The target is a nucleotidyltransferase domain-containing protein from an Actinomycetota bacterium: MDLRLVHPLFDRVRALELPPDTWVIFGSGPMIARGIIPLENDLDIMCLPATWDWARQFGPLDYLETEGVYVISIEDGAITLGTGWAYGDIDVPELITRADMIDGLPFAPLDAVVAYKKIAARPKDALHLKLIDDYLAAGHL

The starting design is a 67-residue minibinder: MLTEEEKEKHIKFFEILMDGSFTIEDFEEIDGKEKILIYSKKDDEVFYIEAEYLKEIAERFYGVKLN

The two are predicted to dock like this:
Amino acid sequence: MDLRLVHPLFDRVRALELPPDTWVIFGSGPMIARGIIPLENDLDIMCLPATWDWARQFGPLDYLETEGVYVISIEDGAITLGTGWAYGDIDVPELITRADMIDGLPFAPLDAVVAYKKIAARPKDALHLKLIDDYLAAGHL
Amino acid sequence: MLTEEEKEKHIKFFEILMDGSFTIEDFEEIDGKEKILIYSKKDDEVFYIEAEYLKEIAERFYGVKLN
């Protein structure tokens, strides 16, 4: 899999040189990397507190009202780094441990994405859940 | 810009995809991009997607051509 052909922001994430085994791509990224949904305009990263503190050098803080948290906003919000979201009690260390490595980048497992979207239950989450269901039913893992 | 025929294809495809739980309410141009206004029956809320987003989903995973 060549993620440069899927989403140009994946190369921008590599360029950050985040410490290995301390972060994971969450949100829409796992779906984009698997071709479940088309390109979106941003990528969300979850990381451990020490990596978050180190990454403060890459951009200002931004408050995500829908998620109820502050994130580091990189490239004008195209890439965000957080240590958690308000909904769903995200276990970031567990996500990092279970990461799916795709083209050398760590992605949250699809079951974690599904679990989060069922809790968030936003209208667009229902669309994403349907697409994930169809993807899995077609025999993809 | 989408033709009326293309709009109808989008509406029919999305109705089938979501088993009638969402309806397409409008097609609008916003910031130079064709957008689709979707109503969620469950949540009684609306949201936008890009028409290109739906077209790509239809073609890539369902083999359906919307334009």
């Amino acid at each position: 899999m060549d993620l440069r052909l899927v989403h140009p922001l994946f190369d921008r994430v590599r360029a950050l040189e985040l410490p290995p085994d301390t972060w994971v791509i969450f949100g829409s990224g796992p779906m984009i990397a698997r071709g479940i949904i088309p390109l979106e305009n941003d990528l969300d990263i979850m990381c451990l507190p020490a990596t978050w503190d180190w990454a403060r050098q890459f951009g200002p803080l931004d408050y995500l009202e829908t998620e109820g948290v502050y994130v580091i906003s990189i490239e004008d919000g195209a890439i965000t780094l957080g240590t958690g979201w308000a909904y769903g009690d995200i276990d970031v260390p567990e996500l990092i441990t279970r990461a799916d490595m795709i083209d050398g980048l760590p992605f949250a497992p699809l079951d974690a994405v599904v679990a989060y979207k069922k809790i968030a239950a936003r209208p667009k989450d229902a669309l994403h859940l349907k697409l994930i269901d169809d993807y899995l039913a077609a025999g993809h893992l | 810009m989408l033709t009326e025929e293309e709009k109808e294809k989008h509406i029919k495809f999305f109705e089938i995809l979501m088993d009638g739980s969402f309806t397409i309410e409008d097609f609008e141009e916003i910031d130079g991009k064709e957008k689709i206004l979707i109503y969620s029956k469950k949540d009684d809320e609306v949201f936008y997607i890009e028409a290109e987003y739906l077209k790509e989903i239809a073609e890539r995973f369902y083999g359906v051509k919307l334009n």

The site combines a target loop, G35 to E40, with a mostly helical stretch, A121 to Y135. Target I36, P38, P123, L127 and L131 offer nonpolar surface, while E40, H128 and D134 offer hydrogen-bond partners. All structures here are computer models, and every effect on binding is predicted from them rather than measured. Each round mutates the parent sequence, meaning the best design so far.

## Round 1: positions 14 and 47

What happens with F to L at position 14, in the binder's first helix, plus F to L at position 47, in its third strand?

Result: Predicted affinity falls sharply. Binder F14 grazes target L127, and F47 rests against target P123 and K124. With both rings replaced, the binder cannot be placed reliably. Lost bulk may matter, but neither mutation can be blamed alone.

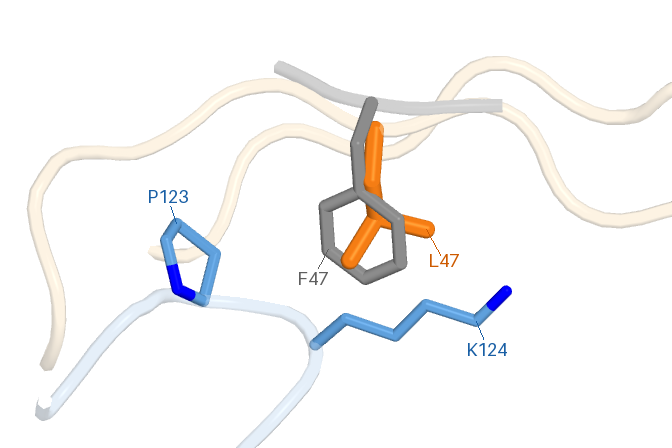
F to L at position 47, overlaid on the parent's pose, with the old side chain gray, the new one orange, and target P123 and K124 blue. Throughout, dashed lines are the polar contacts of just the one model drawn; the text counts only contacts that most of the models share.

## Round 2: position 62

How does Y to I at position 62, in the binder's second helix, fare?

Result: The variant is expected to be a much weaker binder. Binder Y62 lies against target L131 and D134 and hydrogen-bonds to D134. Isoleucine has neither ring nor hydroxyl, which may explain why no convincing complex emerges.

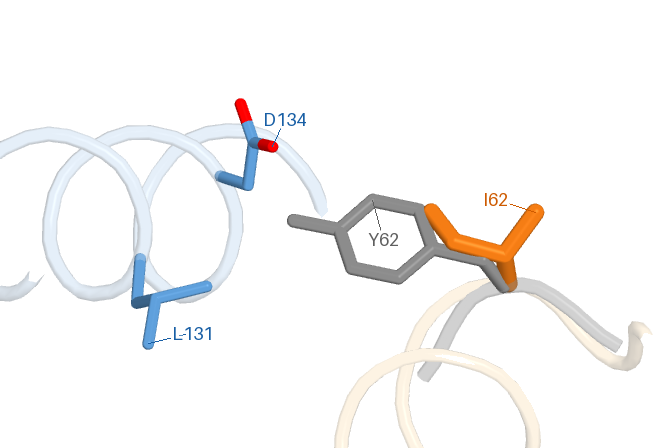
Y to I at position 62, overlaid on the parent's pose, with target L131 and D134.

## Round 3: positions 47 and 61

What about F to L at position 47 together with F to R at position 61, in the second helix?

Result: Predicted affinity rises sharply, and this becomes the parent sequence. Binder L47 keeps the contacts with target P123 and K124. Where binder F61 lay against target G35 and I36, R61 still meets I36 and hydrogen-bonds to the backbone of target I36 and L131. Bridging loop and helix plausibly drives the gain, though this round does not separate the mutations.

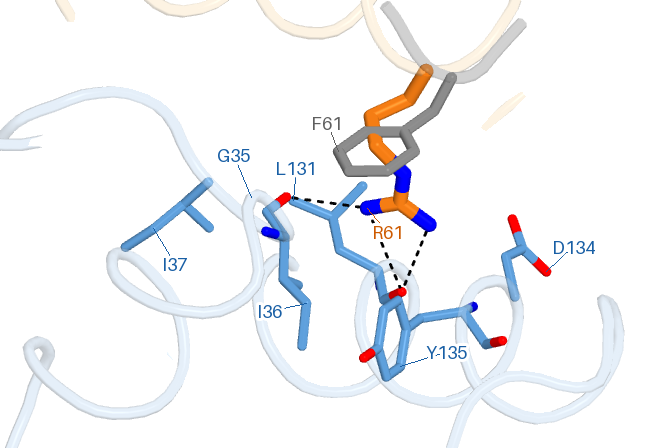
F to R at position 61, with target G35, I36, L131 and Y135.

## Round 4: position 57

Does I to L at position 57, in the second helix, make a difference?

Result: The mutation is computed to be unfavorable. Either side chain touches target P38 and L131, but the neighbors shift. Binder F14 and F22 gain contact with target L127, while Y53 loses its hydrogen bond to target H128, L17 leaves target K130, and Y62 leaves target L131. Isoleucine's branching seems to suit the surrounding fit better.

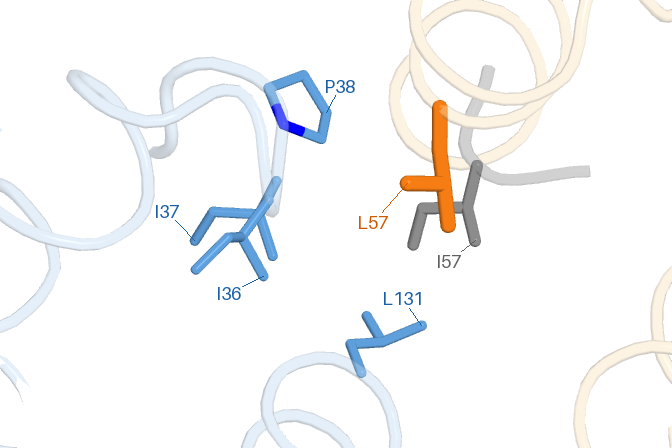
I to L at position 57, with target P38 and L131.

## Round 5: position 18

What follows from M to D at position 18, in the first helix?

Result: Predicted affinity falls steeply. Binder M18 nestles against target L127 and K130, whereas the variant has no dependable placement. Short, charged aspartate is probably a poor match for leucine and the hydrocarbon stem of lysine.

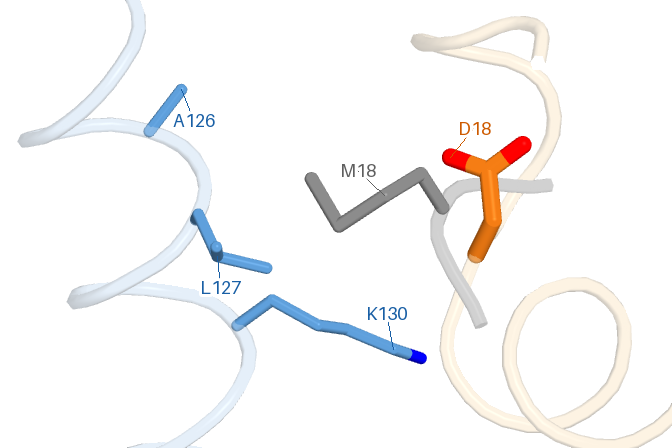
M to D at position 18, with target A126, L127 and K130.

## Round 6: positions 14 and 56

How do F to W at position 14 and E to L at position 56, in the second helix, work together?

Result: Predicted affinity is about unchanged, so the parent sequence stays. The larger binder W14 reaches target L127 more fully, and L56 touches target P38 as glutamate did. Binder F22 trades target A126 for L127, and binder L17 loses target L131. Gains and losses may cancel.

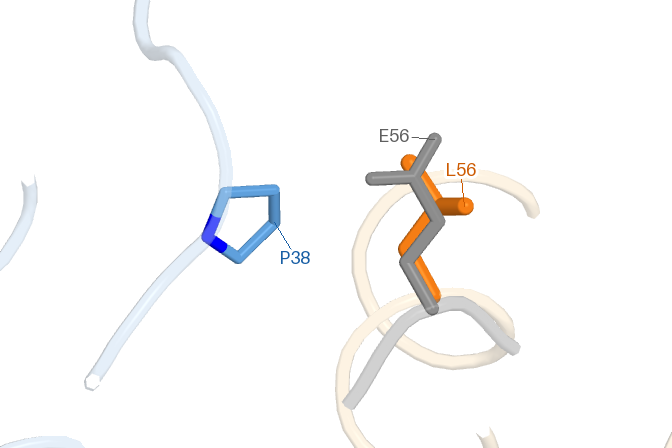
E to L at position 56, with target P38.

## Round 7: position 53

What does Y to H at position 53, in the second helix, do?

Result: A far weaker binder is expected. Binder Y53 sits against target P38 and E40 and hydrogen-bonds to target E40 and H128. The variant finds no clear binding position, perhaps because histidine is too short to span those partners.

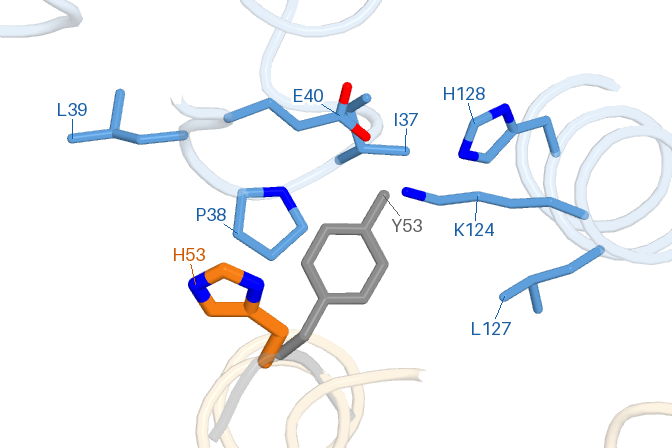
Y to H at position 53, overlaid on the parent's pose, with target P38, E40 and H128.

## Round 8: positions 45 and 53

What if E to W at position 45, in the third strand, accompanies Y to V at position 53?

Result: The pair is computed to be strongly unfavorable. The binder docks differently. Its W45 touches target K124 as well as the original P123, while V53 meets target I36 in place of tyrosine's partners. Losing the tyrosine's hydrogen bonds is a likely cause, though tryptophan may contribute.

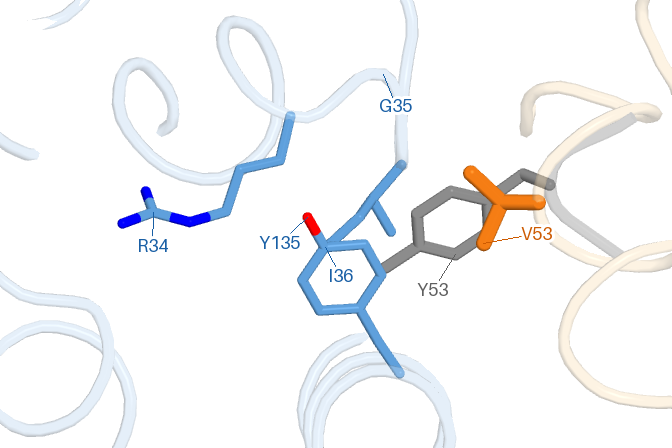
Y to V at position 53, with the old binder overlaid on the new pose near target R34, G35, I36 and Y135.

## Round 9: position 57

How does the design respond to I to Y at position 57?

Result: Predicted affinity falls a long way. Binder I57 fits against target P38 and L131, and with tyrosine the complex becomes uncertain. Taken with round 4, this suggests a space sensitive to both size and shape.

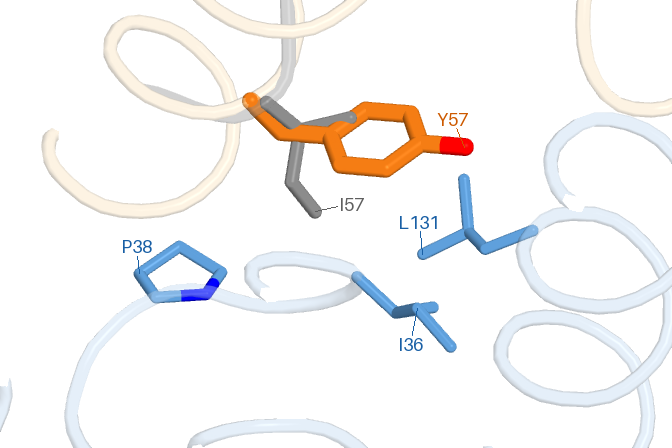
I to Y at position 57, overlaid on the parent's pose, with target I36, P38 and L131.

## Round 10: positions 18 and 45

What comes of M to F at position 18 with E to S at position 45?

Result: This is expected to be a much weaker binder. Binder F18 adds target L131 to methionine's contacts, while S45 only brushes target P123, which glutamate pressed against. Despite new contacts elsewhere with target L127 and I37, binder Y62 loses its packing against target L131 and D134, and L17 loses target K130. The ring may crowd its neighbors, but its effect is not isolated.

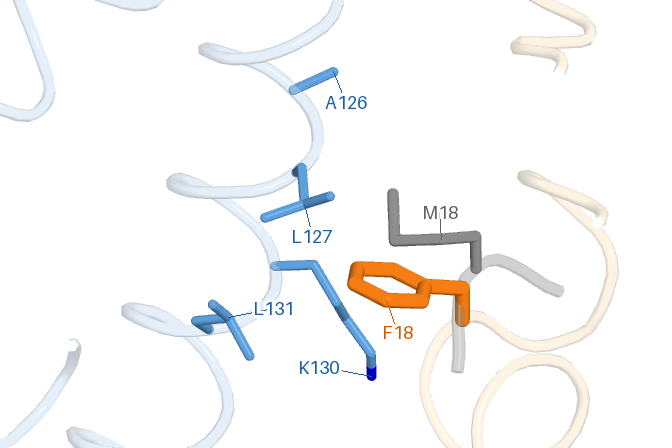
M to F at position 18, with target L127, K130 and L131.

## Round 11: position 11

What is the effect of I to K at position 11, in the first helix?

Result: Predicted affinity rises, and K11 joins the parent sequence. Neither side chain makes lasting contact with the target. Binder M18 newly touches target A126, but the contacts do not clearly explain the gain.

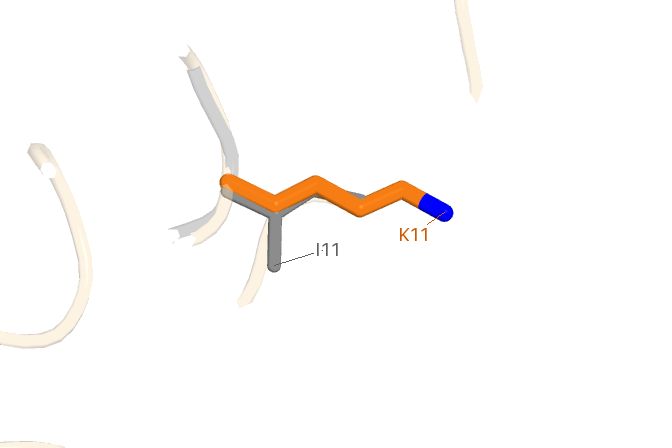
I to K at position 11, with no target residue near enough to draw.

## Round 12: positions 53 and 62

How do Y to S at position 53 and Y to L at position 62 fare?

Result: Together they are computed to be highly unfavorable. The binder gives up the side chains that hydrogen-bond to target E40, H128 and D134, and no trustworthy arrangement remains. This agrees with the separate tyrosine replacements in rounds 2 and 7.

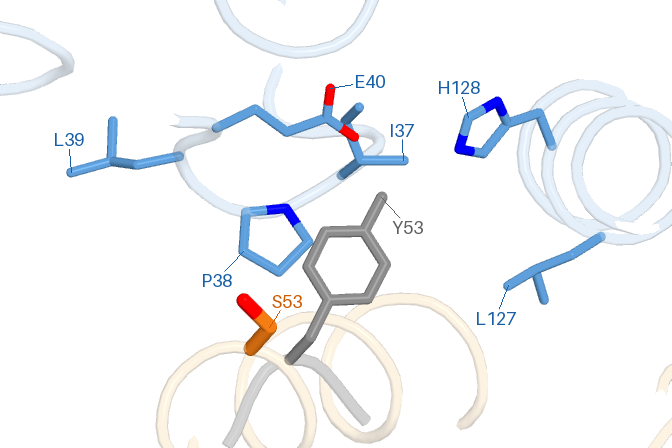
Y to S at position 53, overlaid on the parent's pose, with target P38, E40 and H128.

## Round 13: position 56

What happens with E to R at position 56?

Result: Predicted affinity falls sharply. Binder E56 leans on target P38, and the arginine variant cannot be docked with confidence. Leucine was tolerated in round 6, so arginine's length or positive charge may be the trouble. The proline contact alone does not explain it.

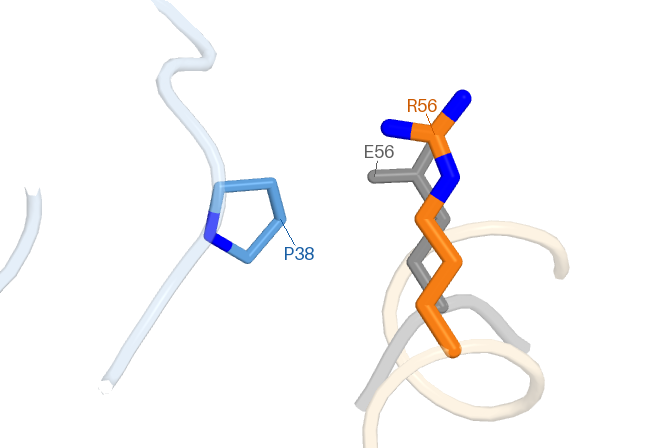
E to R at position 56, with target P38.

## Round 14: positions 43 and 53

What about D to S at position 43, in a binder loop, with Y to H at position 53?

Result: The variant is expected to be a weaker binder. Binder S43 keeps little of aspartate's contact with target P123. Binder H53 stays against target P38 but lacks the hydrogen bonds to target E40 and H128, again suggesting that tyrosine's reach matters. Why the loss is milder than in round 7 is unclear.

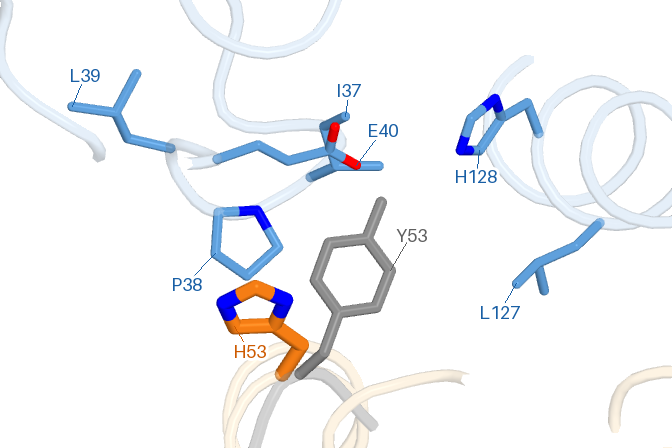
Y to H at position 53, with target P38, E40 and H128.

## Round 15: positions 22 and 56

What follows from F to M at position 22, in the first strand, plus E to L at position 56?

Result: The pair is computed to be favorable and enters the parent sequence. Binder M22 keeps phenylalanine's contact with target P123, though both it and M18 now miss target A126. Binder L56 stays on target P38, whose nonpolar ring may suit leucine. Yet L56 brought no net gain alongside W14, so neither mutation earns sole credit.

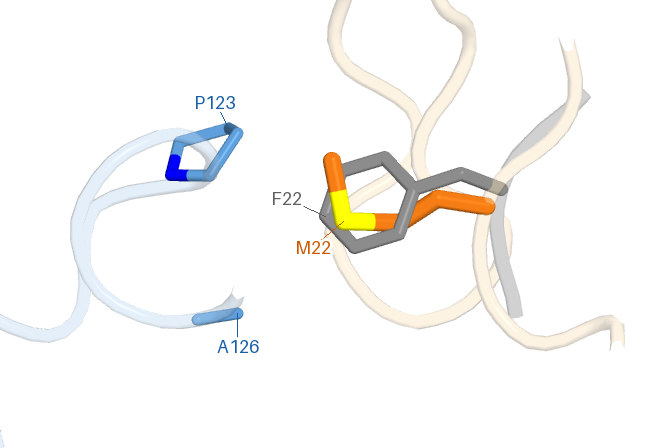
F to M at position 22, with target P123 and A126.

## Round 16: position 61

Does R to K at position 61 make a difference?

Result: Predicted affinity falls. Binder R61 hydrogen-bonds to the backbone of target I36 and L131 and lies against I36 and Y135. Lysine merely skims target G35, I36 and Y135. Since the charge is retained, arginine's reach and broad hydrogen-bonding tip appear to be what counts.

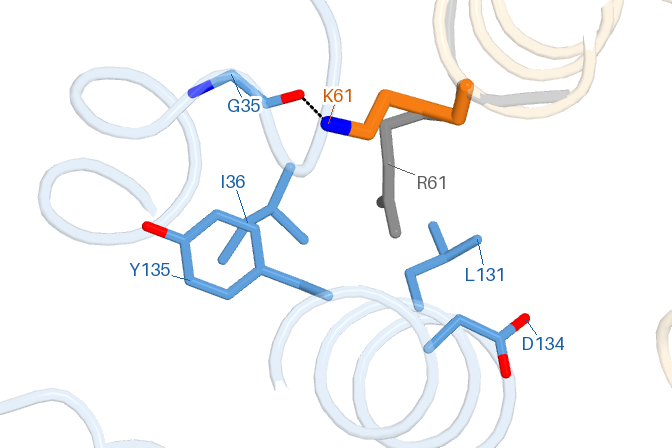
R to K at position 61, with target G35, I36, L131 and Y135.

## Round 17: positions 18 and 61

How do M to V at position 18 and R to F at position 61 turn out?

Result: A far weaker binder is expected, with no settled placement. Phenylalanine cannot make arginine's hydrogen bonds to the target backbone, and valine may be too short to reach target L127 and K130. Their shares of the loss are unknown.

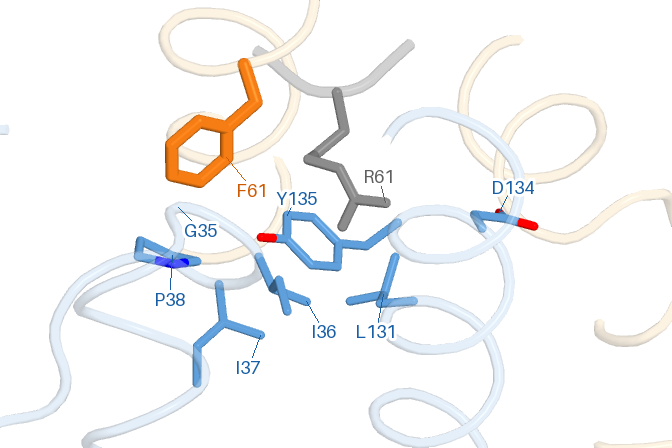
R to F at position 61, with target G35, I36, L131 and Y135.

## What this target wants

The best design carries K11, M22, L47, L56 and R61, and its predicted affinity is far above that of the start: MLTEEEKEKHKKFFEILMDGSMTIEDFEEIDGKEKILIYSKKDDEVLYIEAEYLKLIAERRYGVKLN

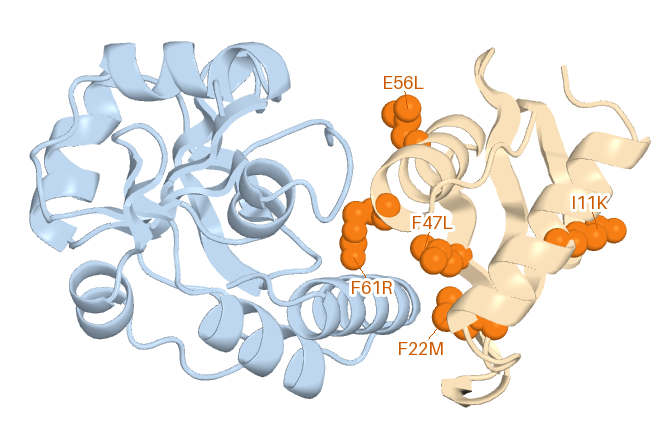
The whole final complex, with the target pale blue, the binder pale orange, and side chains that differ from the start as orange spheres.

The predictions favor a second helix that combines packing with hydrogen bonds: tyrosine at binder position 53 for target E40 and H128, arginine at 61 for the backbone of target I36 and L131, and tyrosine at 62 for target D134.

Around these, they favor moderately sized nonpolar side chains. Binder I57 fits against target P38 and L131, with L56 also on P38. Binder L17 and M18 cover target L127, K130 and L131, while binder M22 and L47 meet target P123. Lysine is preferred to isoleucine at binder position 11, without an evident direct contact.

The predictions argue against replacing either interface tyrosine, against leucine or tyrosine at 57, and against aspartate at 18, arginine at 56 or lysine at 61. Phenylalanine and valine at 18 also fare poorly, though each appears only alongside another mutation.